User: The target is acylphosphatase.

Target sequence: MPKLVSCDFEVFGKVQGVYFRKYTEKQATVLGLRGWCKNKSTGSVIGKIEGDETRVHQMMDWLKTTGSPKSNIVKAIFSEPKAIQDFSTRNFTIRR

Starting minibinder sequence: EEEFEGYRFFRLRGREGEERVVLVPRRNARRFIRKIREYRRLRRRRAPRREIERVIRQIYIVAYEQPPEDDNDEYEFLISYLERLEREEQ

The predicted pose of the binder on its target:
């Protein structure tokens, strides 16, 4: 029984205008994760990831250390992953 | 405003009062300001639309070091900021 978890995130740095949300969507899709991401007016990117606990942690590592090719990540903040019984979303989307 | 090493923070305001922080590489910060001034000069002399659009795209590239993509809210905000700036020049 794989454990499904949900985690909120906020990524700080040069993460807007550098395709970060597009690469986030692609990476989440590759890992089979659902959720969303959005530009925040303060310059960060916020969002939510849901899925298999192992894959969520892989995504957290990617958001913390990798991002898009031209991004420059200063830090990433995550909520404590919480167990969920059902997904709240149908896929991973970019919100505006 | 907290600075991130290698970047300058610009707190900009769009046409509808919306504010956004734009992080511009510090090496590009003077060019960013100069390109905005160039935009203002082109608008004052009523330059051709194509010339205006070219400078707006250049401002974006100076700030983000990437071309804008379709459905790019960063590019839409830049336009909103520049439109507000033009009105305030009155």
């Amino acid at each position: 029984m794989p454990k499904l978890v949900s985690c909120d995130f906020e990524v700080f740095g040069k993460v807007q205008g550098v395709y970060f949300r597009k690469y986030t969507e692609k990476q989440a899709t590759v890992l089979g994760l659902r959720g969303w991401c959005k530009n925040k007016s303060t310059g960060s990117v916020i969002g939510k990831i849901e899925g298999d606990e192992t894959r969520v942690h892989q995504m957290m590592d990617w958001l913390k250390t990798t991002g898009s090719p031209k991004s420059n990540i200063v830090k990433a903040i995550f909520s404590e992953p919480k167990a969920i019984q059902d997904f709240s979303t149908r896929n991973f989307t970019i919100r505006r | 405003e907290e600075e991130f090493e290698g970047y300058r923070f610009f707190r900009l305001r769009g046409r509808e009062g919306e504010e956004r922080v734009v992080l511009v590489p510090r090496r590009n910060a003077r060019r960013f300001i100069r390109k905005i001034r160039e935009y203002r000069r082109l608008r004052r002399r009523r330059a051709p639309r194509r010339e205006i659009e070219r400078v707006i795209r250049q401002i974006y590239i100076v700030a983000y070091e990437q071309p804008p993509e379709d459905d790019n809210d960063e590019y839409e905000f830049l336009i909103s900021y520049l439109e507000r700036l033009e009105r305030e020049e009155q």

Expert: All structures and outcomes here are predictions from a structural model, plausible but unconfirmed by measurement.

User: What does V21E do in the binder's second strand?

Expert: Predicted affinity falls. The binder's V21 forms a backbone-to-backbone hydrogen bond with target S41 and rests against target T42. With glutamate, the model finds no reliable placement for the binder. Valine favors strand geometry, so its loss may unsettle this pairing. The starting sequence remains the working design.

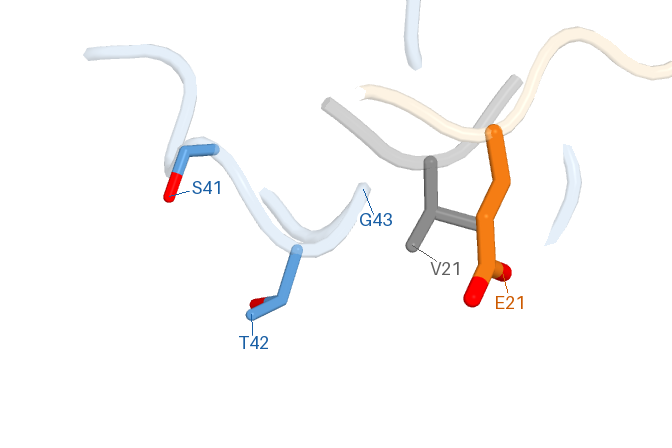
V21E beside target S41, T42 and G43, with the old side chain gray, the new one orange and target residues blue. The close-ups each come from a single predicted structure, whose polar contacts are dashed; only those that persist from model to model count as bonds in the text.

User: And R20Y, next door?

Expert: This candidate scores below the working design. Binder R20 lies against target S41, while the tyrosine version has no dependable docked position. A rigid ring may fit less easily than flexible arginine, though that contact alone does not explain the loss.

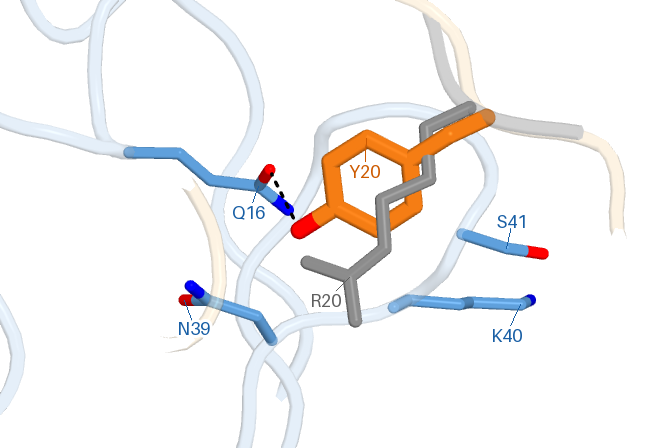
R20Y with target Q16, N39, K40 and S41.

User: How does E74Y fare in the third helix?

Expert: Computed binding goes down. Binder E74 touches target Q16 and G17, hydrogen-bonds to the G17 backbone and to N39, and forms a salt bridge with target R21. Tyrosine leaves the binding mode uncertain, probably because a bulky neutral ring cannot replace a carboxylate in that network.

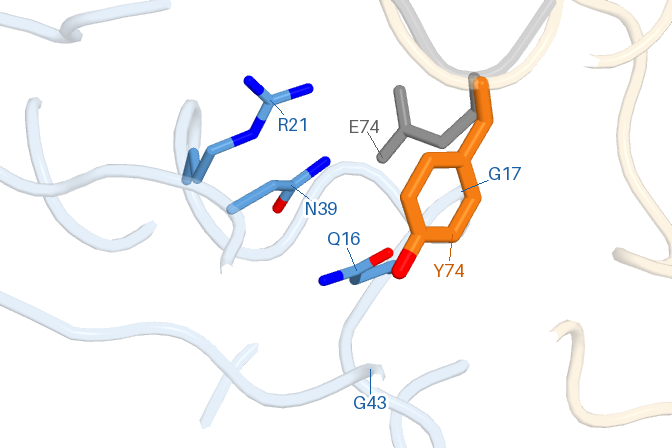
E74Y overlaid on the earlier pose, with target Q16, G17, R21, N39 and G43.

User: What about D73N in the same helix?

Expert: It is inferior by the score. Binder D73 makes a salt bridge with target R21 and leans on target R96. Asparagine has nearly the same shape, yet the complex is no longer placed with confidence, which suggests that negative charge matters near these arginines.

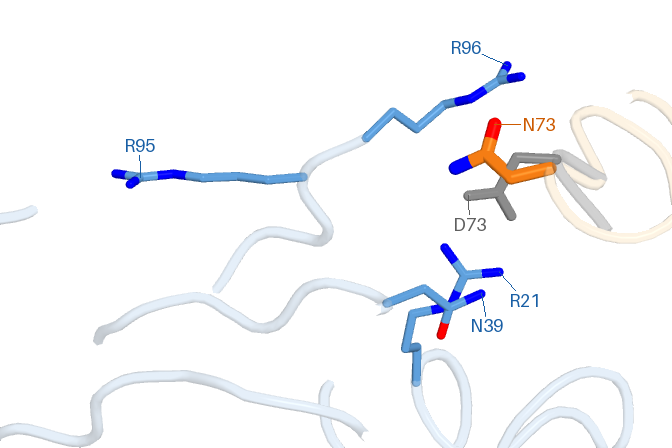
D73N overlaid on the earlier pose, with target R21, N39, R95 and R96.

User: What happens with L23D in the second strand?

Expert: Predicted affinity falls. The backbone of binder L23 hydrogen-bonds to target K14, and no clear arrangement emerges with aspartate. A nearby lysine does not guarantee that an acid fits; leucine may better support the strand that presents this bond.

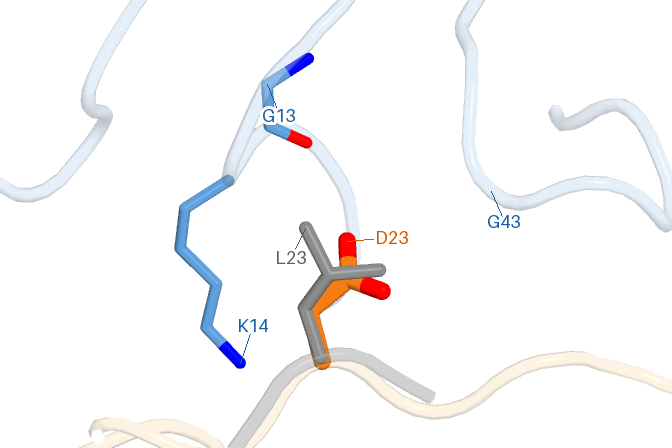
L23D laid onto the earlier pose, near target G13, K14 and G43.

User: Suppose V21L is combined with P67D, in the loop after the second helix?

Expert: The pair scores below the working design. Binder V21 pairs with target S41, and the backbone of binder P67 bonds to target Y19. The candidate's docking is too uncertain to show what becomes of either contact, and the loss cannot be assigned to one substitution.

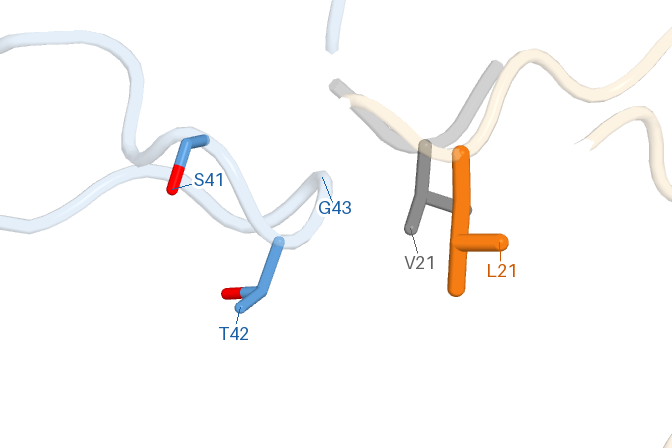
V21L with target S41, T42 and G43.

User: How about F4Y, in the N-terminal loop, together with D73G?

Expert: Computed binding goes down. Binder F4 sits against target G13, N72 and V74, while binder D73 pairs with target R21. The candidate yields no trustworthy complex. Glycine removes a charge and tends to loosen helices, but this pair does not separate that from the tyrosine's effect.

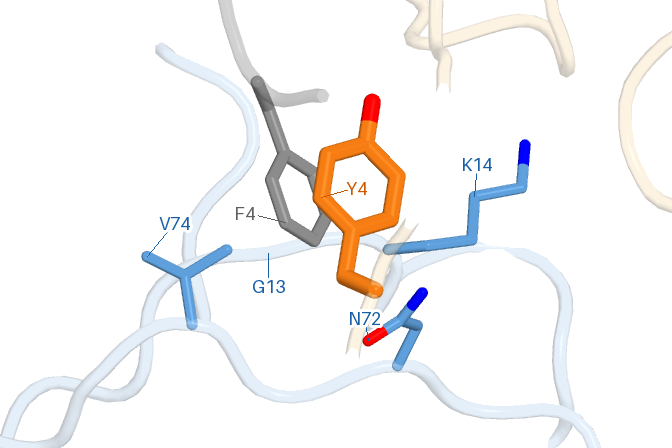
F4Y overlaid on the earlier pose, with target G13, K14, N72 and V74.

User: What comes of P67V with D73E?

Expert: Predicted affinity rises, and this becomes the working design. Binder V67 retains the backbone bond to target Y19, and binder E73 retains the salt bridge to target R21 and the contact with R96. Elsewhere, binder Y60 gains a hydrogen bond to the target's G17 backbone, and binder Q66 meets target Y19. A freer loop or a longer acid may let the surfaces settle together, but neither substitution earns the credit alone.

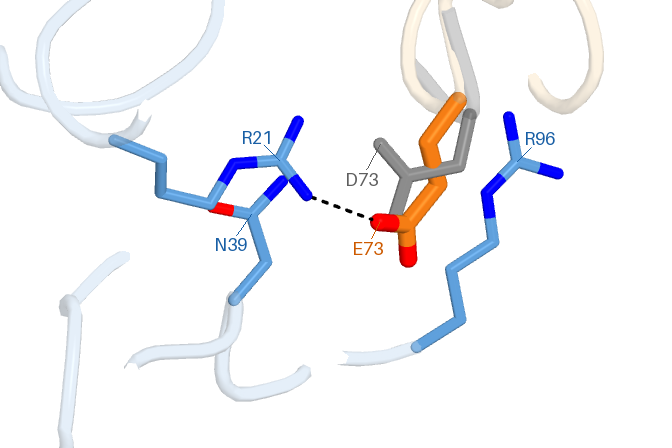
D73E with target R21, N39 and R96.

User: From there, what does E73Q do?

Expert: It scores far below the working design. Glutamine matches the length of binder E73 but cannot form its salt bridge with target R21, and the binder's position becomes unreliable. As with D73N, the missing charge is the likely cause.

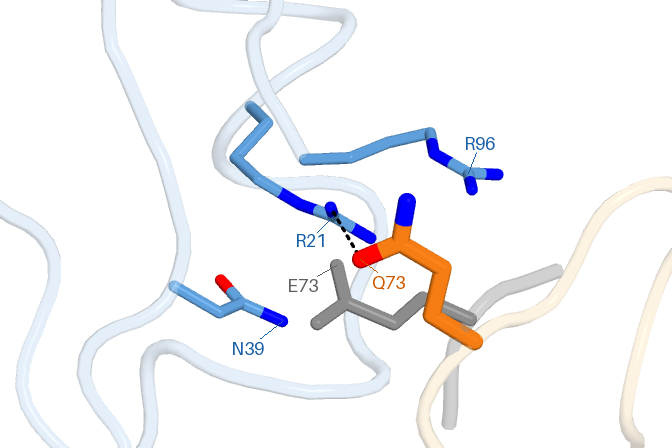
E73Q with target R21, N39 and R96.

User: And F4Y by itself?

Expert: Computed binding goes up, so Y4 is carried forward. In the working design, binder F4 touches only target V74. Tyrosine keeps that contact, reaches target F12 and G13, and hydrogen-bonds to the G13 backbone. It seems to preserve aromatic packing while adding a polar anchor. This points toward D73G as the trouble in the earlier pair, although the surrounding sequence differs.

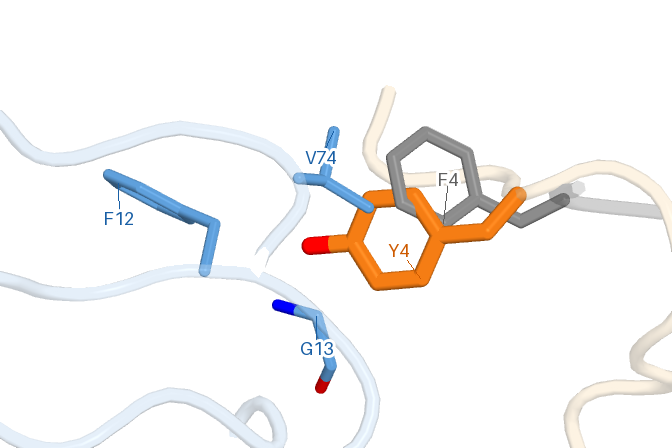
F4Y with target F12, G13 and V74.

User: What is the effect of Q66V, in the loop after the second helix?

Expert: Predicted affinity rises sharply, and V66 joins the working design. Binder Q66 rests on target Y19, whereas valine contacts both Y19 and target K70. Binder Y7 also gains packing and a hydrogen bond with target N72. A compact nonpolar side chain plausibly suits the tyrosine ring and the lysine's hydrocarbon stem.

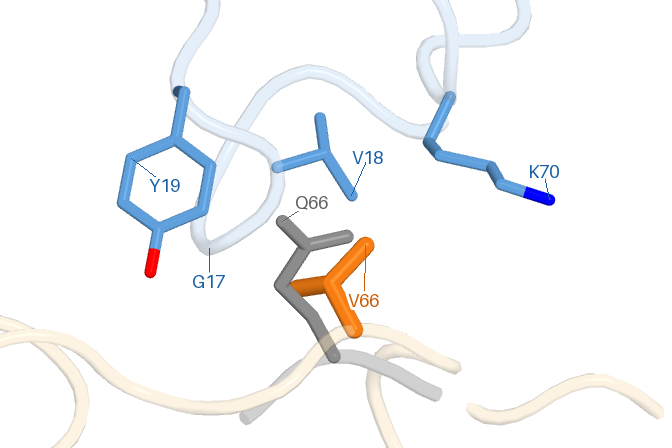
Q66V with target G17, V18, Y19 and K70.

User: Back in the third helix, how does E74N do?

Expert: It is far inferior by the score. Binder E74 links target Q16, G17, R21 and N39, and with asparagine the model cannot settle on a complex. The shorter, neutral amide cannot make the salt bridge and may miss the hydrogen bonds. Together with E74Y, this suggests a need for glutamate's charge, and perhaps its reach.

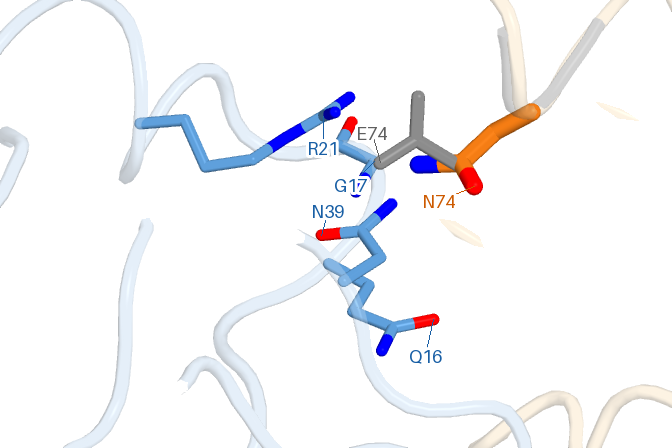
E74N laid onto the earlier pose, with target Q16, G17, R21 and N39.

User: What about L23E plus Y64F, which is in the second helix?

Expert: Computed binding goes down steeply. Binder E23 keeps the backbone bond to target K14 but loses the packing that L23 now makes against it. Binder F64 touches target Q16 and G17 just as Y64 does. Farther off, binder Y4 loses contact with target F12, and binder Y7 loses its hydrogen bond to target N72. The contacts cast suspicion on L23E, though this pair cannot establish that.

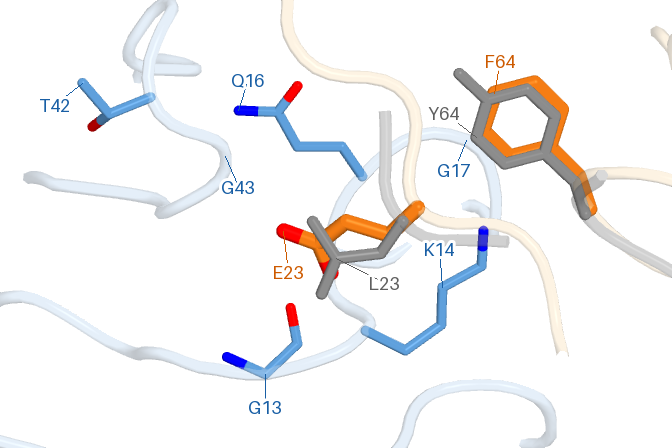
Y64F and L23E with target G13, K14, Q16, G17, T42 and G43.

User: How does V66E compare?

Expert: This candidate scores far below the working design. Binder V66 nestles against target Y19 and K70, and glutamate gives no convincing bound arrangement. Since valine also outscores glutamine here, the site appears to reward nonpolar packing more than a possible charge pair with the lysine.

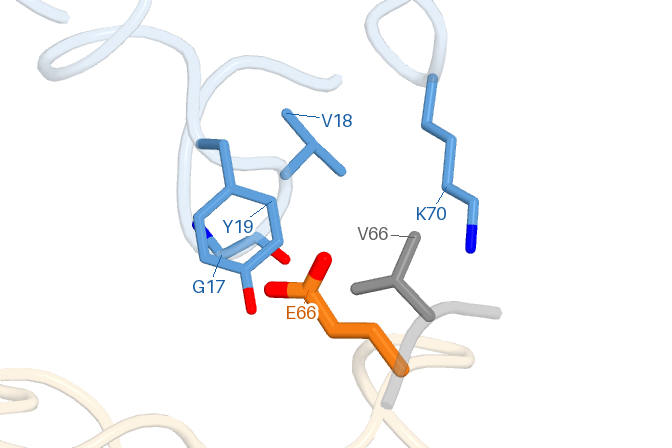
V66E with target G17, V18, Y19 and K70.

User: And D71V, in the loop before the third helix, with E73M?

Expert: Predicted affinity falls a long way. In the working design, binder D71 forms a salt bridge with target R96, and binder E73 with both target R21 and R96. With these acids replaced, the docking is unresolved. Lost charge pairing is a reasonable explanation, but each substitution's share is unknown.

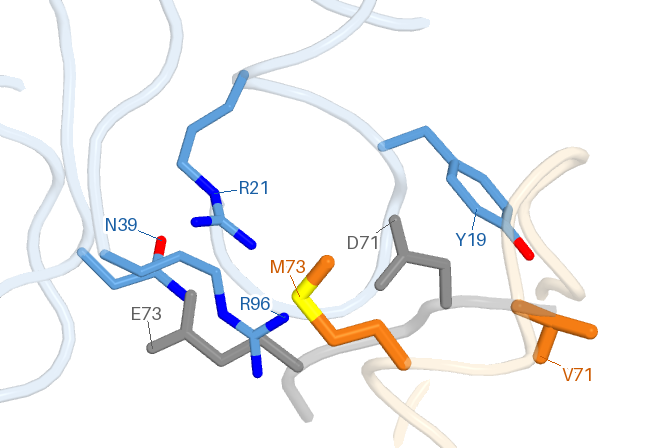
E73M and D71V overlaid on the earlier pose, with target Y19, R21, N39 and R96.

User: What does Y64F do alone?

Expert: Computed binding is essentially unchanged, and the working design keeps Y64. Either ring lies against target Q16 and G17, so the hydroxyl seems dispensable. That makes L23E the likely source of the earlier pair's large drop, in line with L23D.

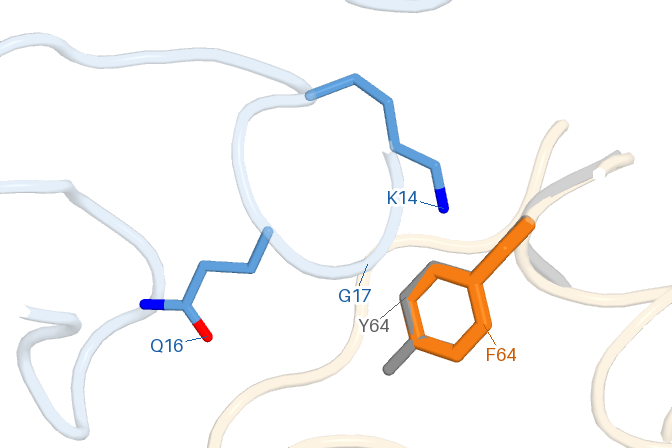
Y64F with target K14, Q16 and G17.

User: What happens with E69K, in the loop before the third helix?

Expert: By the score, it is greatly inferior. Binder E69 touches target Y19 and forms a salt bridge with target K22. The lysine version cannot be positioned reliably, presumably because reversing the charge turns attraction into repulsion.

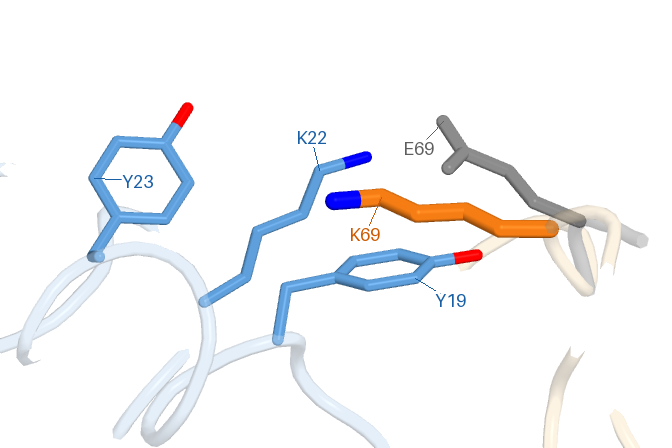
E69K laid onto the earlier pose, with target Y19, K22 and Y23.

User: And E76L in the third helix?

Expert: Predicted affinity falls, so E76 stays. This binder glutamate forms a salt bridge with target R96, while leucine makes no lasting contact with the target. Binder Y7 also loses its packing against target N72. An acid seems useful here too.

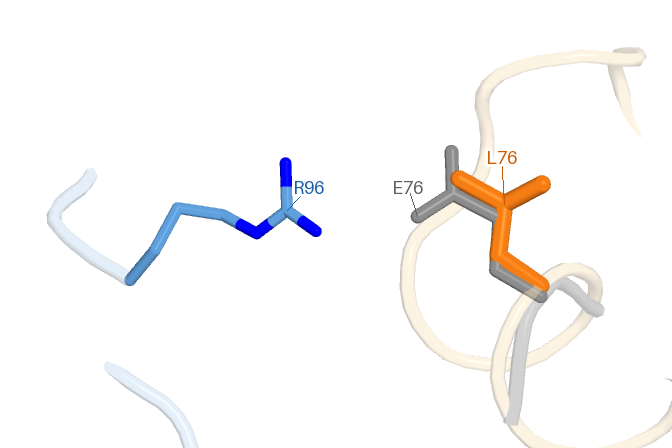
E76L with target R96.

User: Which design is best overall, and what does this target want from a binder?

Expert: The best carries F4Y, Q66V, P67V and D73E, and its predicted affinity is far above that of the start.

Final sequence: EEEYEGYRFFRLRGREGEERVVLVPRRNARRFIRKIREYRRLRRRRAPRREIERVIRQIYIVAYEVVPEDDNEEYEFLISYLERLEREEQ

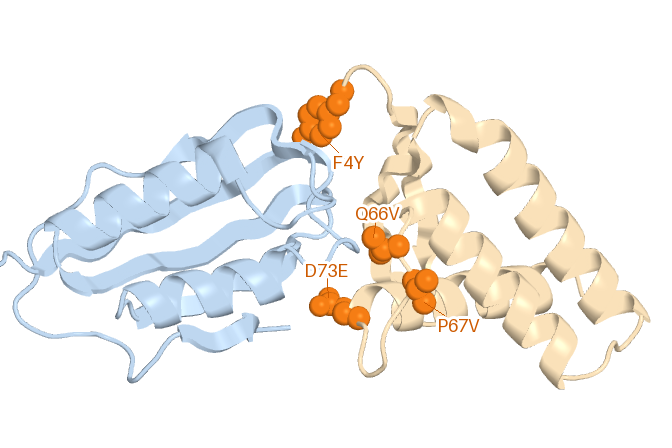
The final complex, with the target pale blue, the binder pale orange and side chains that differ from the start as orange spheres.

The predictions favor an acidic stretch facing the target's basic residues. Binder E74 joins target R21 to a hydrogen-bond network with target G17 and N39. Binder E73 spans target R21 and R96, binder D71 and E76 also engage R96, and binder E69 pairs with target K22.

They also favor well-matched packing: tyrosine at binder position 4 against target F12, G13 and V74, valine at 66 against target Y19 and K70, and leucine at 23 against target K14. Either tyrosine or phenylalanine serves at 64. The modelled interface is further held by backbone hydrogen bonds from binder V21, L23, A63 and V67, and by hydrogen bonds from binder Y7 and Y60 to target N72 and G17, respectively.

On the binder, the predictions argue against removing the charge at 73, 74 or 76, reversing it at 69, or replacing R20 with tyrosine. They also disfavor acids at 21, 23 and 66. The latter two sit beside target lysines, yet computed binding is better when a nonpolar side chain lies against them.